# Mutating an antibody Fv against ribosomal RNA large subunit methyltransferase H

How do you cover exposed hydrophobic side chains without stranding the charges beside them? That is the problem at this mostly helical site on ribosomal RNA large subunit methyltransferase H from Seleniivibrio, where alanines and isoleucines lie among glutamates and lysine. All structures and outcomes here are computed predictions, plausible but untested by experiment.

Target: MLIKIVMASKIKEPEIKALVDRYIKMSNGFMPVSVEVDKNRQGAQQKGLLVGMDPKGTKFTSESFAAWLNKRVETYGDITFYIGEAEGLPADVRASAKEFISLSEMTMAHRVSLLVLAEQVYRALTIINGHPYHK

Starting Fv: VH: EVQLVESGGDLVKPGGSLKLSCAASGFYFSILSMSWVRQTPDKRLEWVATIDSDGSDTYYPDSVKGRFTISRDNAKNTLYLQMSSLKSEDSAMYYCARQGILNRALFDYWGQGTLVTVSA VL: DIVMTQSPSSLTVTAGEKVTMSCTSSQSLYDSKKKRDVLTWYQQKPGQPPKVLIYWASTRESGVPDRFTGSGSGTDFTLTISSVQAEDLAVYYCQNLINGRATFGGGTKLELK

The two are predicted to dock like this:
């Protein structure tokens, strides 16, 4: 079982990378979570559930995202969240993704979207596991 | 600590109706699937109903389908089982059970149960 | 419609003996998405609800003594207690949960002489 966050391109800002790595490390206390760059443009060929990040996708509260995540881990075992570039998701990823979700109606830079998603995955895992973090 | 407290078990006549409740605390009730599991006098365990976290999907075995309805009120952290057209074979201890998290496919917490007796 | 069959229905043993009980399913319990045999063993002591002992056929729940060992795969599963203690008096159930539906075995009752 693995939650994977795939970026179309590498994060350049070391401060953002450090914060993302911290949330990923903490999430790994609950289950495997990783961040990768789609260097070989094979994002559409991810195993398990492929989820596209899209401002027009399904929206959540923190608790409803935790419920959604728990149900998808139960069903598929492996989940990949794909964060596109300024032009949006690659066409093959958009065609192959089964679900699309939104963390905000506001448009965000990809590096900020990665940080937000990493934090929200951690938050969902704390809610699922009953660990204090979410208020 | 996780707590599940069932109530509403009673003695009823065949063909009667009964509504069971389960009060949940110590976890985020609204994010987890919940189930009812019964234990008959001969000590056999039988799964009775499941409801997903938001109540949109429900599941029943053929033995109770059409007679029993599982529901939940996430604002009150309460699980329900509405039983109708009760038969003597429905006599059992009814347990409220929480489904396990993150791909374990089991019931990780159970209440103490509430007794239902269907007798003429 | 998976049928779970446990044997024996009861065992009477002396404290310290090794005990083995079996659970068979009418279909394979291997889930390729989870990469696990989806089989759970429960212990139910008198007057208490069931409690998880072993999940995924062979993984002990936290706090379960190492004298309890689950083994097997596919359709054939075994629970072994290497040296029975007085507190192990209980009924033991196997269970699967597949596609939202759960099925339990008929149970194996463990008694001391």
């Amino acid at each position: 079982m693995l939650i994977k966050i795939v970026m179309a391109s590498k994060i350049k800002e070391p401060e953002i990378k450090a914060l993302v790595d911290r949330y990923i490390k903490m999430s790994n206390g609950f289950m495997p979570v990783s961040v990768e760059v789609d260097k070989n443009r094979q994002g559409a060929q991810q195993k398990g559930l492929l989820v596209g990040m899209d401002p027009k996708g399904t929206k959540f509260t923190s608790e409803s995202f935790a419920a959604w995540l728990n149900k998808r881990v139960e069903t598929y075992g492996d989940i990949t969240f794909y964060i596109g570039e300024a032009e949006g998701l690659p066409a093959d990823v958009r065609a192959s993704a089964k679900e699309f979700i939104s963390l905000s109606e506001m448009t965000m830079a990809h590096r900020v979207s990665l940080l937000v998603l990493a934090e929200q995955v951690y938050r969902a895992l704390t809610i699922i596991n009953g660990h204090p973090y979410h208020k | 600590e996780v707590q599940l407290v069932e109530s509403g078990g009673d003695l009823v006549k065949p063909g009667g109706s009964l509504k069971l409740s389960c009060a949940a605390s110590g976890f985020y009730f609204s994010i987890l699937s919940m189930s009812w599991v019964r234990q008959t006098p001969d000590k056999r365990l039988e799964w009775v109903a499941t409801i997903d976290s938001d109540g949109s999907d429900t599941y029943y075995p053929d033995s109770v389908k059409g007679r029993f309805t599982i529901s939940r009120d996430n604002a009150k952290n309460t699980l329900y089982l509405q039983m109708s057209s009760l038969k003597s074979e429905d006599s059992a201890m009814y347990y409220c059970a929480r489904q396990g998290i993150l791909n374990r496919a089991l019931f990780d917490y159970w209440g103490q149960g509430t007794l239902v007796t269907v007798s003429a | 419609d998976i049928v779970m069959t446990q044997s024996p229905s009861s065992l009477t043993v002396t404290a310290g003996e090794k005990v083995t009980m079996s659970c068979t399913s009418s279909q394979s319990l291997y889930d390729s998405k989870k990469k696990r045999d989806v089989l759970t063993w429960y212990q139910q002591k008198p007057g208490q609800p069931p409690k998880v002992l072993i999940y995924w056929a062979s993984t002990r729940e936290s706090g379960v003594p190492d004298r309890f060992t689950g083994s097997g795969s596919g359709t054939d599963f075994t629970l072994t207690i290497s040296s029975v203690q007085a507190e192990d008096l209980a009924v033991y159930y196997c269970q699967n949960l597949i596609n939202g539906r759960a099925t339990f075995g008929g149970g194996t009752k463990l008694e001391l002489k």

Numbering is sequential along each chain. Binder residues are marked VH or VL, and unmarked residues belong to the target. Each round mutates the template, meaning the best design so far.

## Round 1: VH Ile31Val

In CDR-H1, VH Ile31 rests against Glu63, Ala67, Ile127 and Ile128. Once valine is introduced, the predicted interaction strengthens greatly, and this becomes the template. Valine trades Ile128 for Ala66 and keeps the other contacts. Being one carbon smaller probably lets it settle closer to the small alanines.

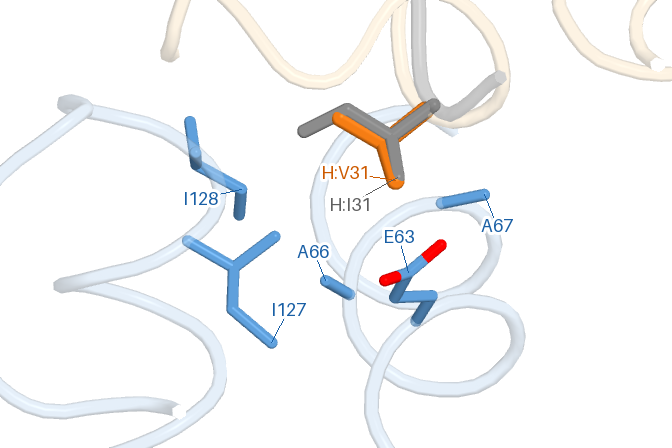
VH Ile31Val, old side chain gray and new orange, with target Glu63, Ala66, Ala67, Ile127 and Ile128 in blue. Only one of the repeated predictions is pictured each time, with dashes for its possible hydrogen bonds; a bond that most other predictions lack is treated as absent in the text.

## Round 2: VH Asp52Trp

VH Asp52 in CDR-H2 forms a salt bridge with Lys71. Introduce tryptophan and what you get is a steep decline in predicted binding, so aspartate stays. The tryptophan cannot be placed reliably. Losing the charge pair and adding a bulky ring are both plausible causes.

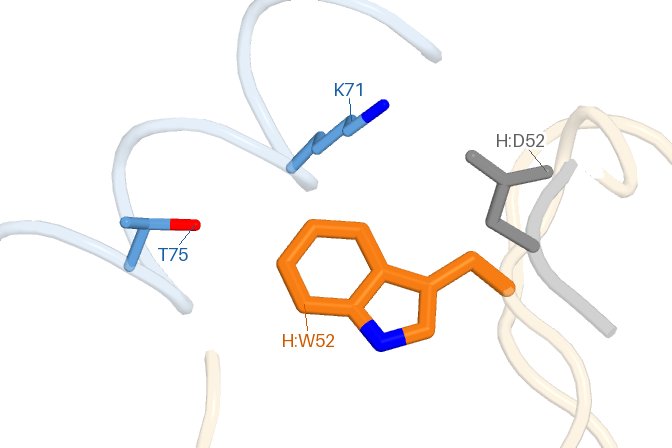
VH Asp52Trp with target Lys71 and Thr75.

## Round 3: VH Tyr28Lys

VH Tyr28 in CDR-H1 lies against Glu63, Ile127 and His134. Introduced here, lysine gives a modelled affinity that is severely compromised, and it is dropped. It pairs with Glu63 and still reaches Ile127, but leaves His134. Elsewhere, Glu74 loses its bonds to VH Asn103 and VL Lys34. A salt bridge apparently cannot replace the ring's broad contact.

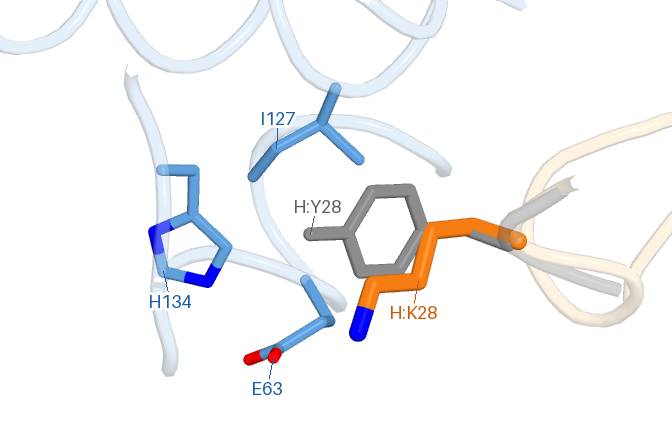
VH Tyr28Lys with target Glu63, Ile127 and His134.

## Round 4: VL Lys34Arg

VL Lys34 in CDR-L1 makes a salt bridge to Glu74. With arginine, the Fv is predicted to be about as tight a binder as the template, which stays. Arginine only grazes Glu74, whose hydrogen bond passes from VH Asn103 to VH Gln99, while VL Trp56 meets Met1. These changes may simply cancel.

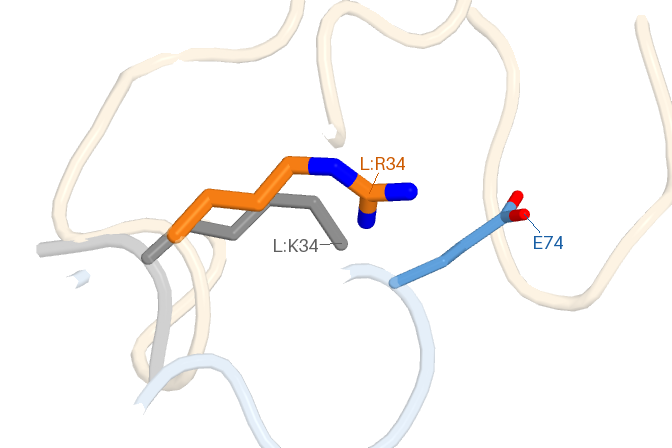
VL Lys34Arg with target Glu74.

## Round 5: VH Asn103Tyr

VH Asn103 in CDR-H3 contacts Met1, Val73 and Glu74, with a backbone hydrogen bond to Glu74. Tyrosine versus the template: roughly equivalent in predicted binding, and not adopted. The ring keeps Met1 and Glu74, and VH Val31 gains Ile128. Losing Val73, the hydrogen bond and the VL Lys34 salt bridge probably offsets any benefit.

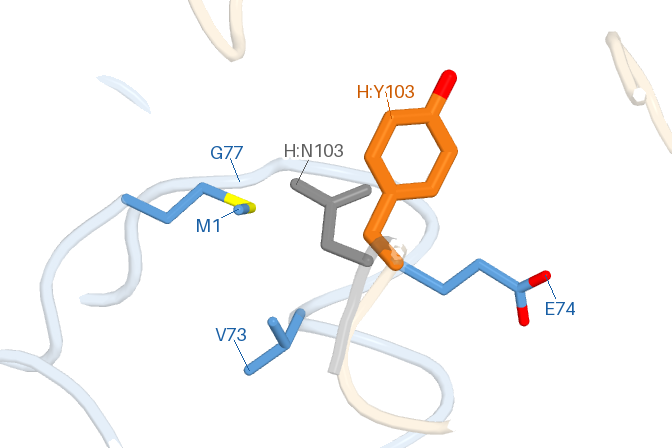
VH Asn103Tyr with target Met1, Val73, Glu74 and Gly77.

## Round 6: VH Val31Ile, VH Ile101Thr and VL Lys33Ile

VH Val31 covers Glu63, Ala66, Ala67 and Ile127. VH Ile101 in CDR-H3 meets Ile128 and Asn129, and VL Lys33 in CDR-L1 skims Thr75, Tyr76 and Gly77. With all three mutations in place, the Fv is expected to bind worse, and none is kept.

VH Ile31 gives up Glu63 and Ala66 for Ile128, VH Thr101 retains only Ile128, and VL Ile33 brushes Tyr76. Glu74 loses its bonds to VH Asn103 and VL Lys34. Round 1 makes the return to VH Ile31 a suspect, but the other mutations may contribute.

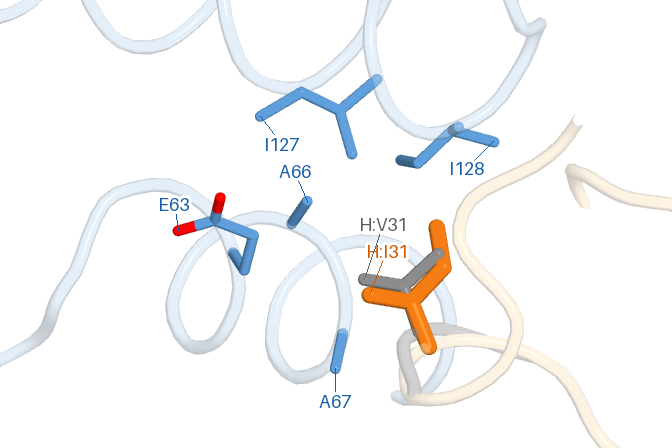
VH Val31Ile with target Glu63, Ala66, Ala67, Ile127 and Ile128.

## Round 7: VH Ile101Pro

VH Ile101, against Ile128 and Asn129, now changes alone. Once proline is introduced, the modelled interaction strengthens, giving a new template. Proline keeps Ile128 and VL Trp56 gains Met1, although VH Val31 leaves Glu63 and the same Glu74 bonds disappear. The contacts do not explain the gain. Proline restricts the backbone, so it may hold CDR-H3 in a suitable shape.

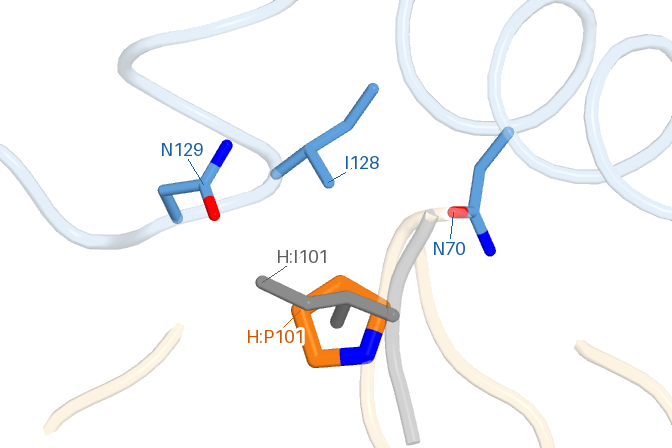
VH Ile101Pro with target Asn70, Ile128 and Asn129.

## Round 8: VH Tyr28Trp, VH Asp57Tyr and VH Leu102His

VH Tyr28 contacts Glu63, Ile127 and His134, hydrogen bonding to the His134 backbone. VH Asp57 in CDR-H2 pairs with Lys71. VH Leu102 in CDR-H3 nestles among Met31, Leu125 and Ile128, its backbone bonded to Asn70.

Make these mutations and you get a large drop in predicted binding, so the template stands. None of the new residues has a dependable position. Removing a salt bridge, enlarging a ring and putting polar histidine among hydrophobic side chains could each hurt, but their effects cannot be separated.

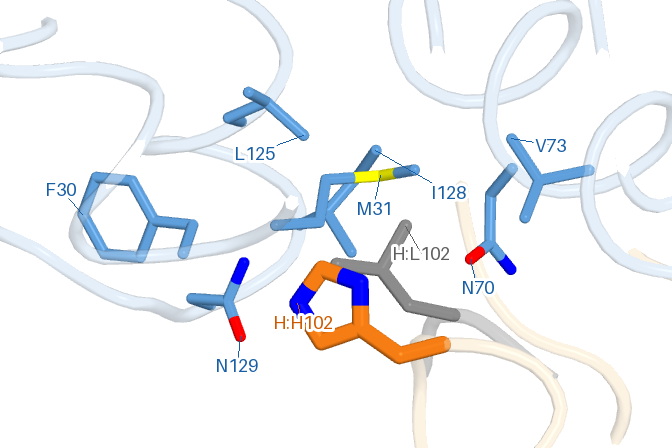
VH Leu102His with target residues including Met31, Asn70, Val73, Leu125 and Ile128.

## Round 9: VH Asn103Gly

VH Asn103 still lies against Met1, Val73 and Glu74. Glycine here gives a computed affinity that is greatly improved, and it joins the template. It only brushes Met1 and Glu74, but VH Leu102 gains Val73 and VL Lys34 gains Met1, while VL Lys35 approaches the like-charged Lys47. Since bulky tyrosine is tolerated in round 5, backbone freedom may matter more than size, letting the neighbors seat better.

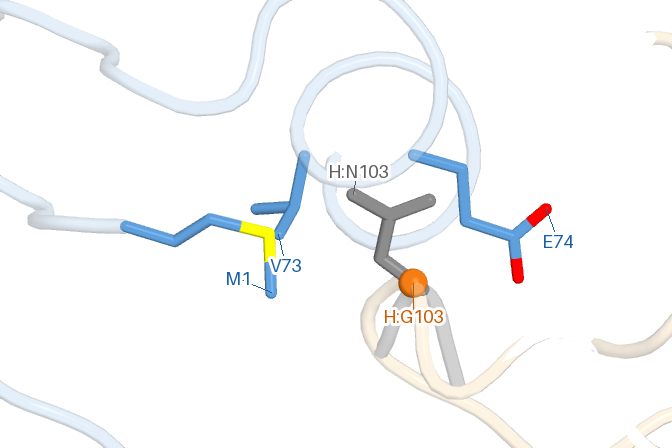
VH Asn103Gly with target Met1, Val73 and Glu74.

## Round 10: VL Gly100Tyr

VL Gly100 in CDR-L3 has no consistent target contact. The tyrosine variant is predicted to bind about as tightly as the template, so glycine remains. The ring just reaches Glu74 and Thr75, probably too lightly to matter.

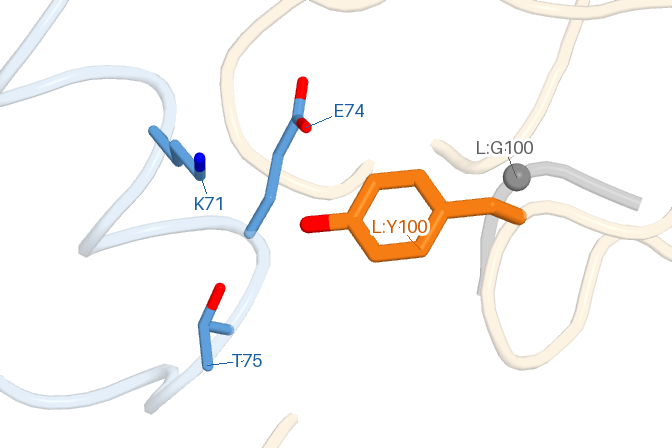
VL Gly100Tyr with target Lys71, Glu74 and Thr75.

## Round 11: VH Tyr28Arg

VH Tyr28 spans Glu63, Ile127 and His134. Arginine versus the template: weaker in the prediction, so tyrosine stays. Arginine lies along Glu63 and Ile127 and forms a salt bridge with Glu63. Like lysine, it misses His134, suggesting again that tyrosine's fit matters more than charge pairing.

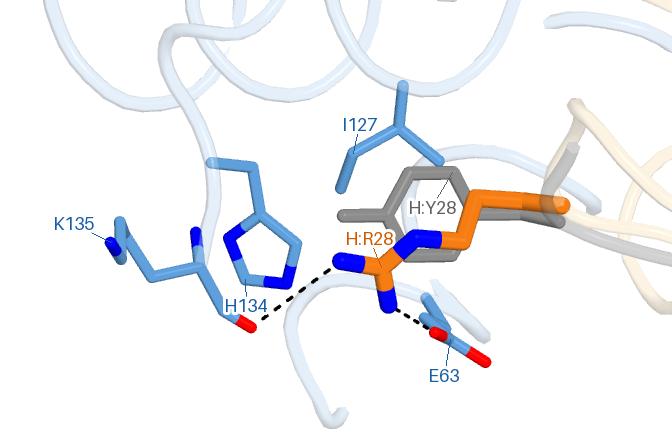
VH Tyr28Arg with target Glu63, Ile127, His134 and Lys135.

## Round 12: VH Arg104Tyr

VH Arg104 in CDR-H3 makes only glancing contact with Asn129. With tyrosine in place, the Fv is expected to bind worse, and the mutation is discarded. Tyrosine finds no lasting partner, and VL Lys35 parts from both Lys47 and its salt bridge partner Asp78. The cause is unclear, though arginine may support the loop arrangement indirectly.

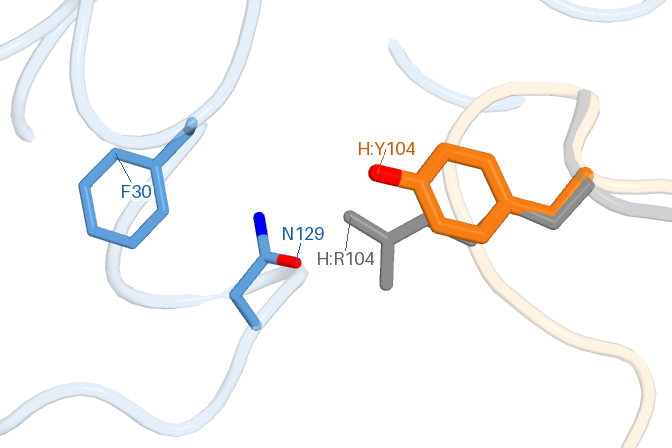
VH Arg104Tyr with target Phe30 and Asn129.

## Round 13: VH Gln99Tyr

VH Gln99 in CDR-H3 lightly touches Glu74. Once tyrosine is introduced, predicted binding is essentially unaltered, and the template stays. Tyrosine hydrogen bonds to Glu74, VH Val31 gains Glu63 and Ile127, and VL Lys35 leaves Lys47. These favorable-looking changes do not explain the flat result.

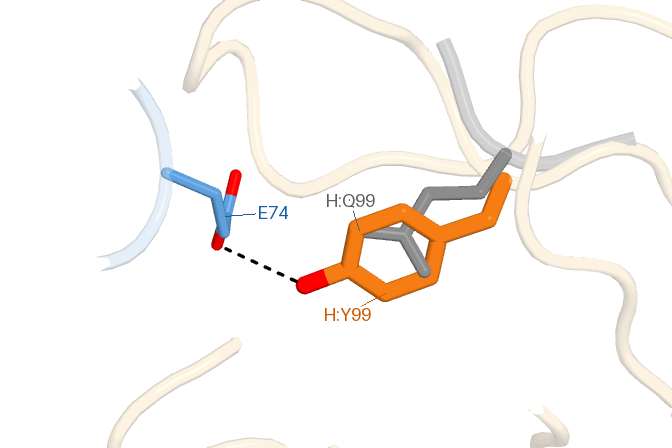
VH Gln99Tyr with target Glu74.

## Round 14: VL Lys34Arg

In this template, VL Lys34 leans on Met1. Introduce arginine and you get no appreciable shift in modelled binding, so lysine is retained. Arginine keeps Met1 and bonds to the Glu74 backbone, while VL Lys35 leaves Lys47. As in round 4, either long, positive side chain seems to serve.

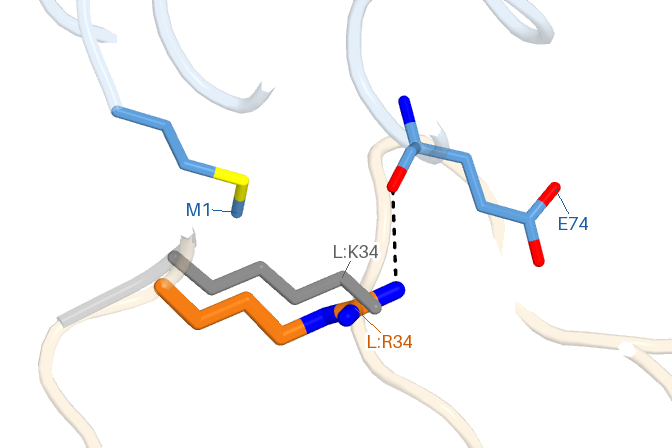
VL Lys34Arg with target Met1 and Glu74.

## Round 15: VH Leu32Phe, VH Ala105Ser and VH Leu106Asn

VH Leu32 in CDR-H1 grazes Asn70 and Ile128, while VH Ala105 and VH Leu106 in CDR-H3 make no persistent target contact. Together, the mutations give an improved predicted affinity, and all are kept.

VH Phe32 presses against Ile128, VH Ser105 hydrogen bonds to Glu74, and the VH Val31 backbone bonds to Asn70. VH Asn106 stays off the target. Fuller hydrophobic coverage and new hydrogen bonds could both help, but no single mutation can take the credit.

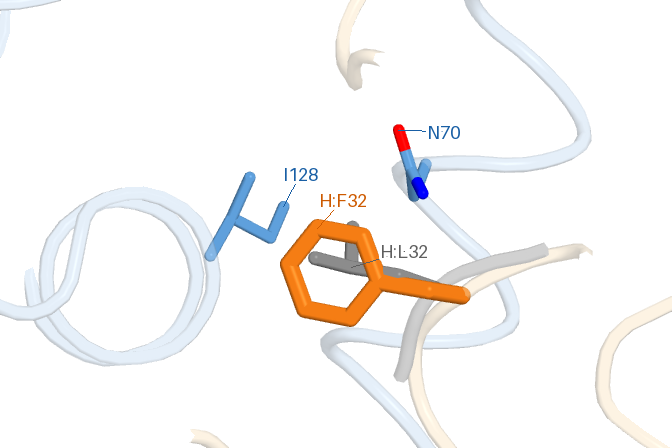
VH Leu32Phe with target Asn70 and Ile128.

## What this target wants

The best design comes from round 15 and is predicted to bind far better than the starting Fv. Its mutations, all in VH, are Ile31Val, Leu32Phe, Ile101Pro, Asn103Gly, Ala105Ser and Leu106Asn.

Final Fv: VH: EVQLVESGGDLVKPGGSLKLSCAASGFYFSVFSMSWVRQTPDKRLEWVATIDSDGSDTYYPDSVKGRFTISRDNAKNTLYLQMSSLKSEDSAMYYCARQGPLGRSNFDYWGQGTLVTVSA VL: DIVMTQSPSSLTVTAGEKVTMSCTSSQSLYDSKKKRDVLTWYQQKPGQPPKVLIYWASTRESGVPDRFTGSGSGTDFTLTISSVQAEDLAVYYCQNLINGRATFGGGTKLELK

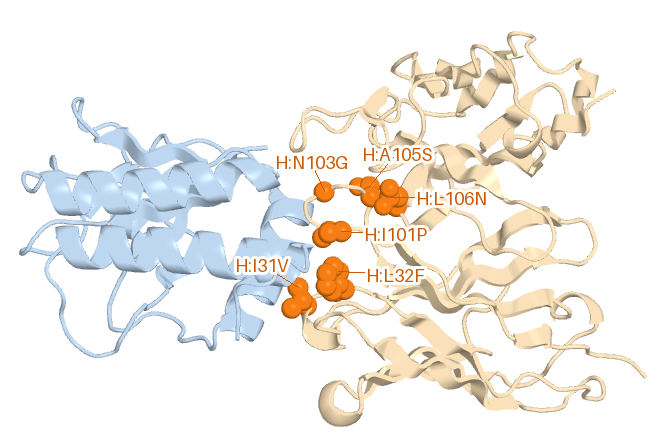
The final complex, target pale blue and binder pale orange, with side chains that differ from the start as orange spheres.

The predictions favor close-fitting hydrophobic coverage. Compact VH Val31 suits Ala66 and Ala67, and aromatic VH Tyr28 spans Glu63, Ile127 and His134. VH Phe32, VH Pro101 and VH Leu102 surround Ile128, with the leucine also reaching Met31, Val73 and Leu125. Rigid proline before that leucine and flexible glycine after it are each favored.

Around this core, the favored design gives target charges partners. Acidic VH Asp52 and VH Asp57 meet Lys71, and VL Lys35 meets Asp78. Glu74 is served by VL Lys34, the VH Ser105 hydroxyl and the VH Gly103 backbone. VL Lys33 and VL Trp56 add contact with Tyr76 and Met1, respectively.

The predictions argue against a positive side chain at VH 28, tryptophan at VH 52 and tyrosine at VH 104. Tyrosines at VH 99, VH 103 or VL 100 bring no clear gain, so fit and loop shape appear to count for more than added bulk.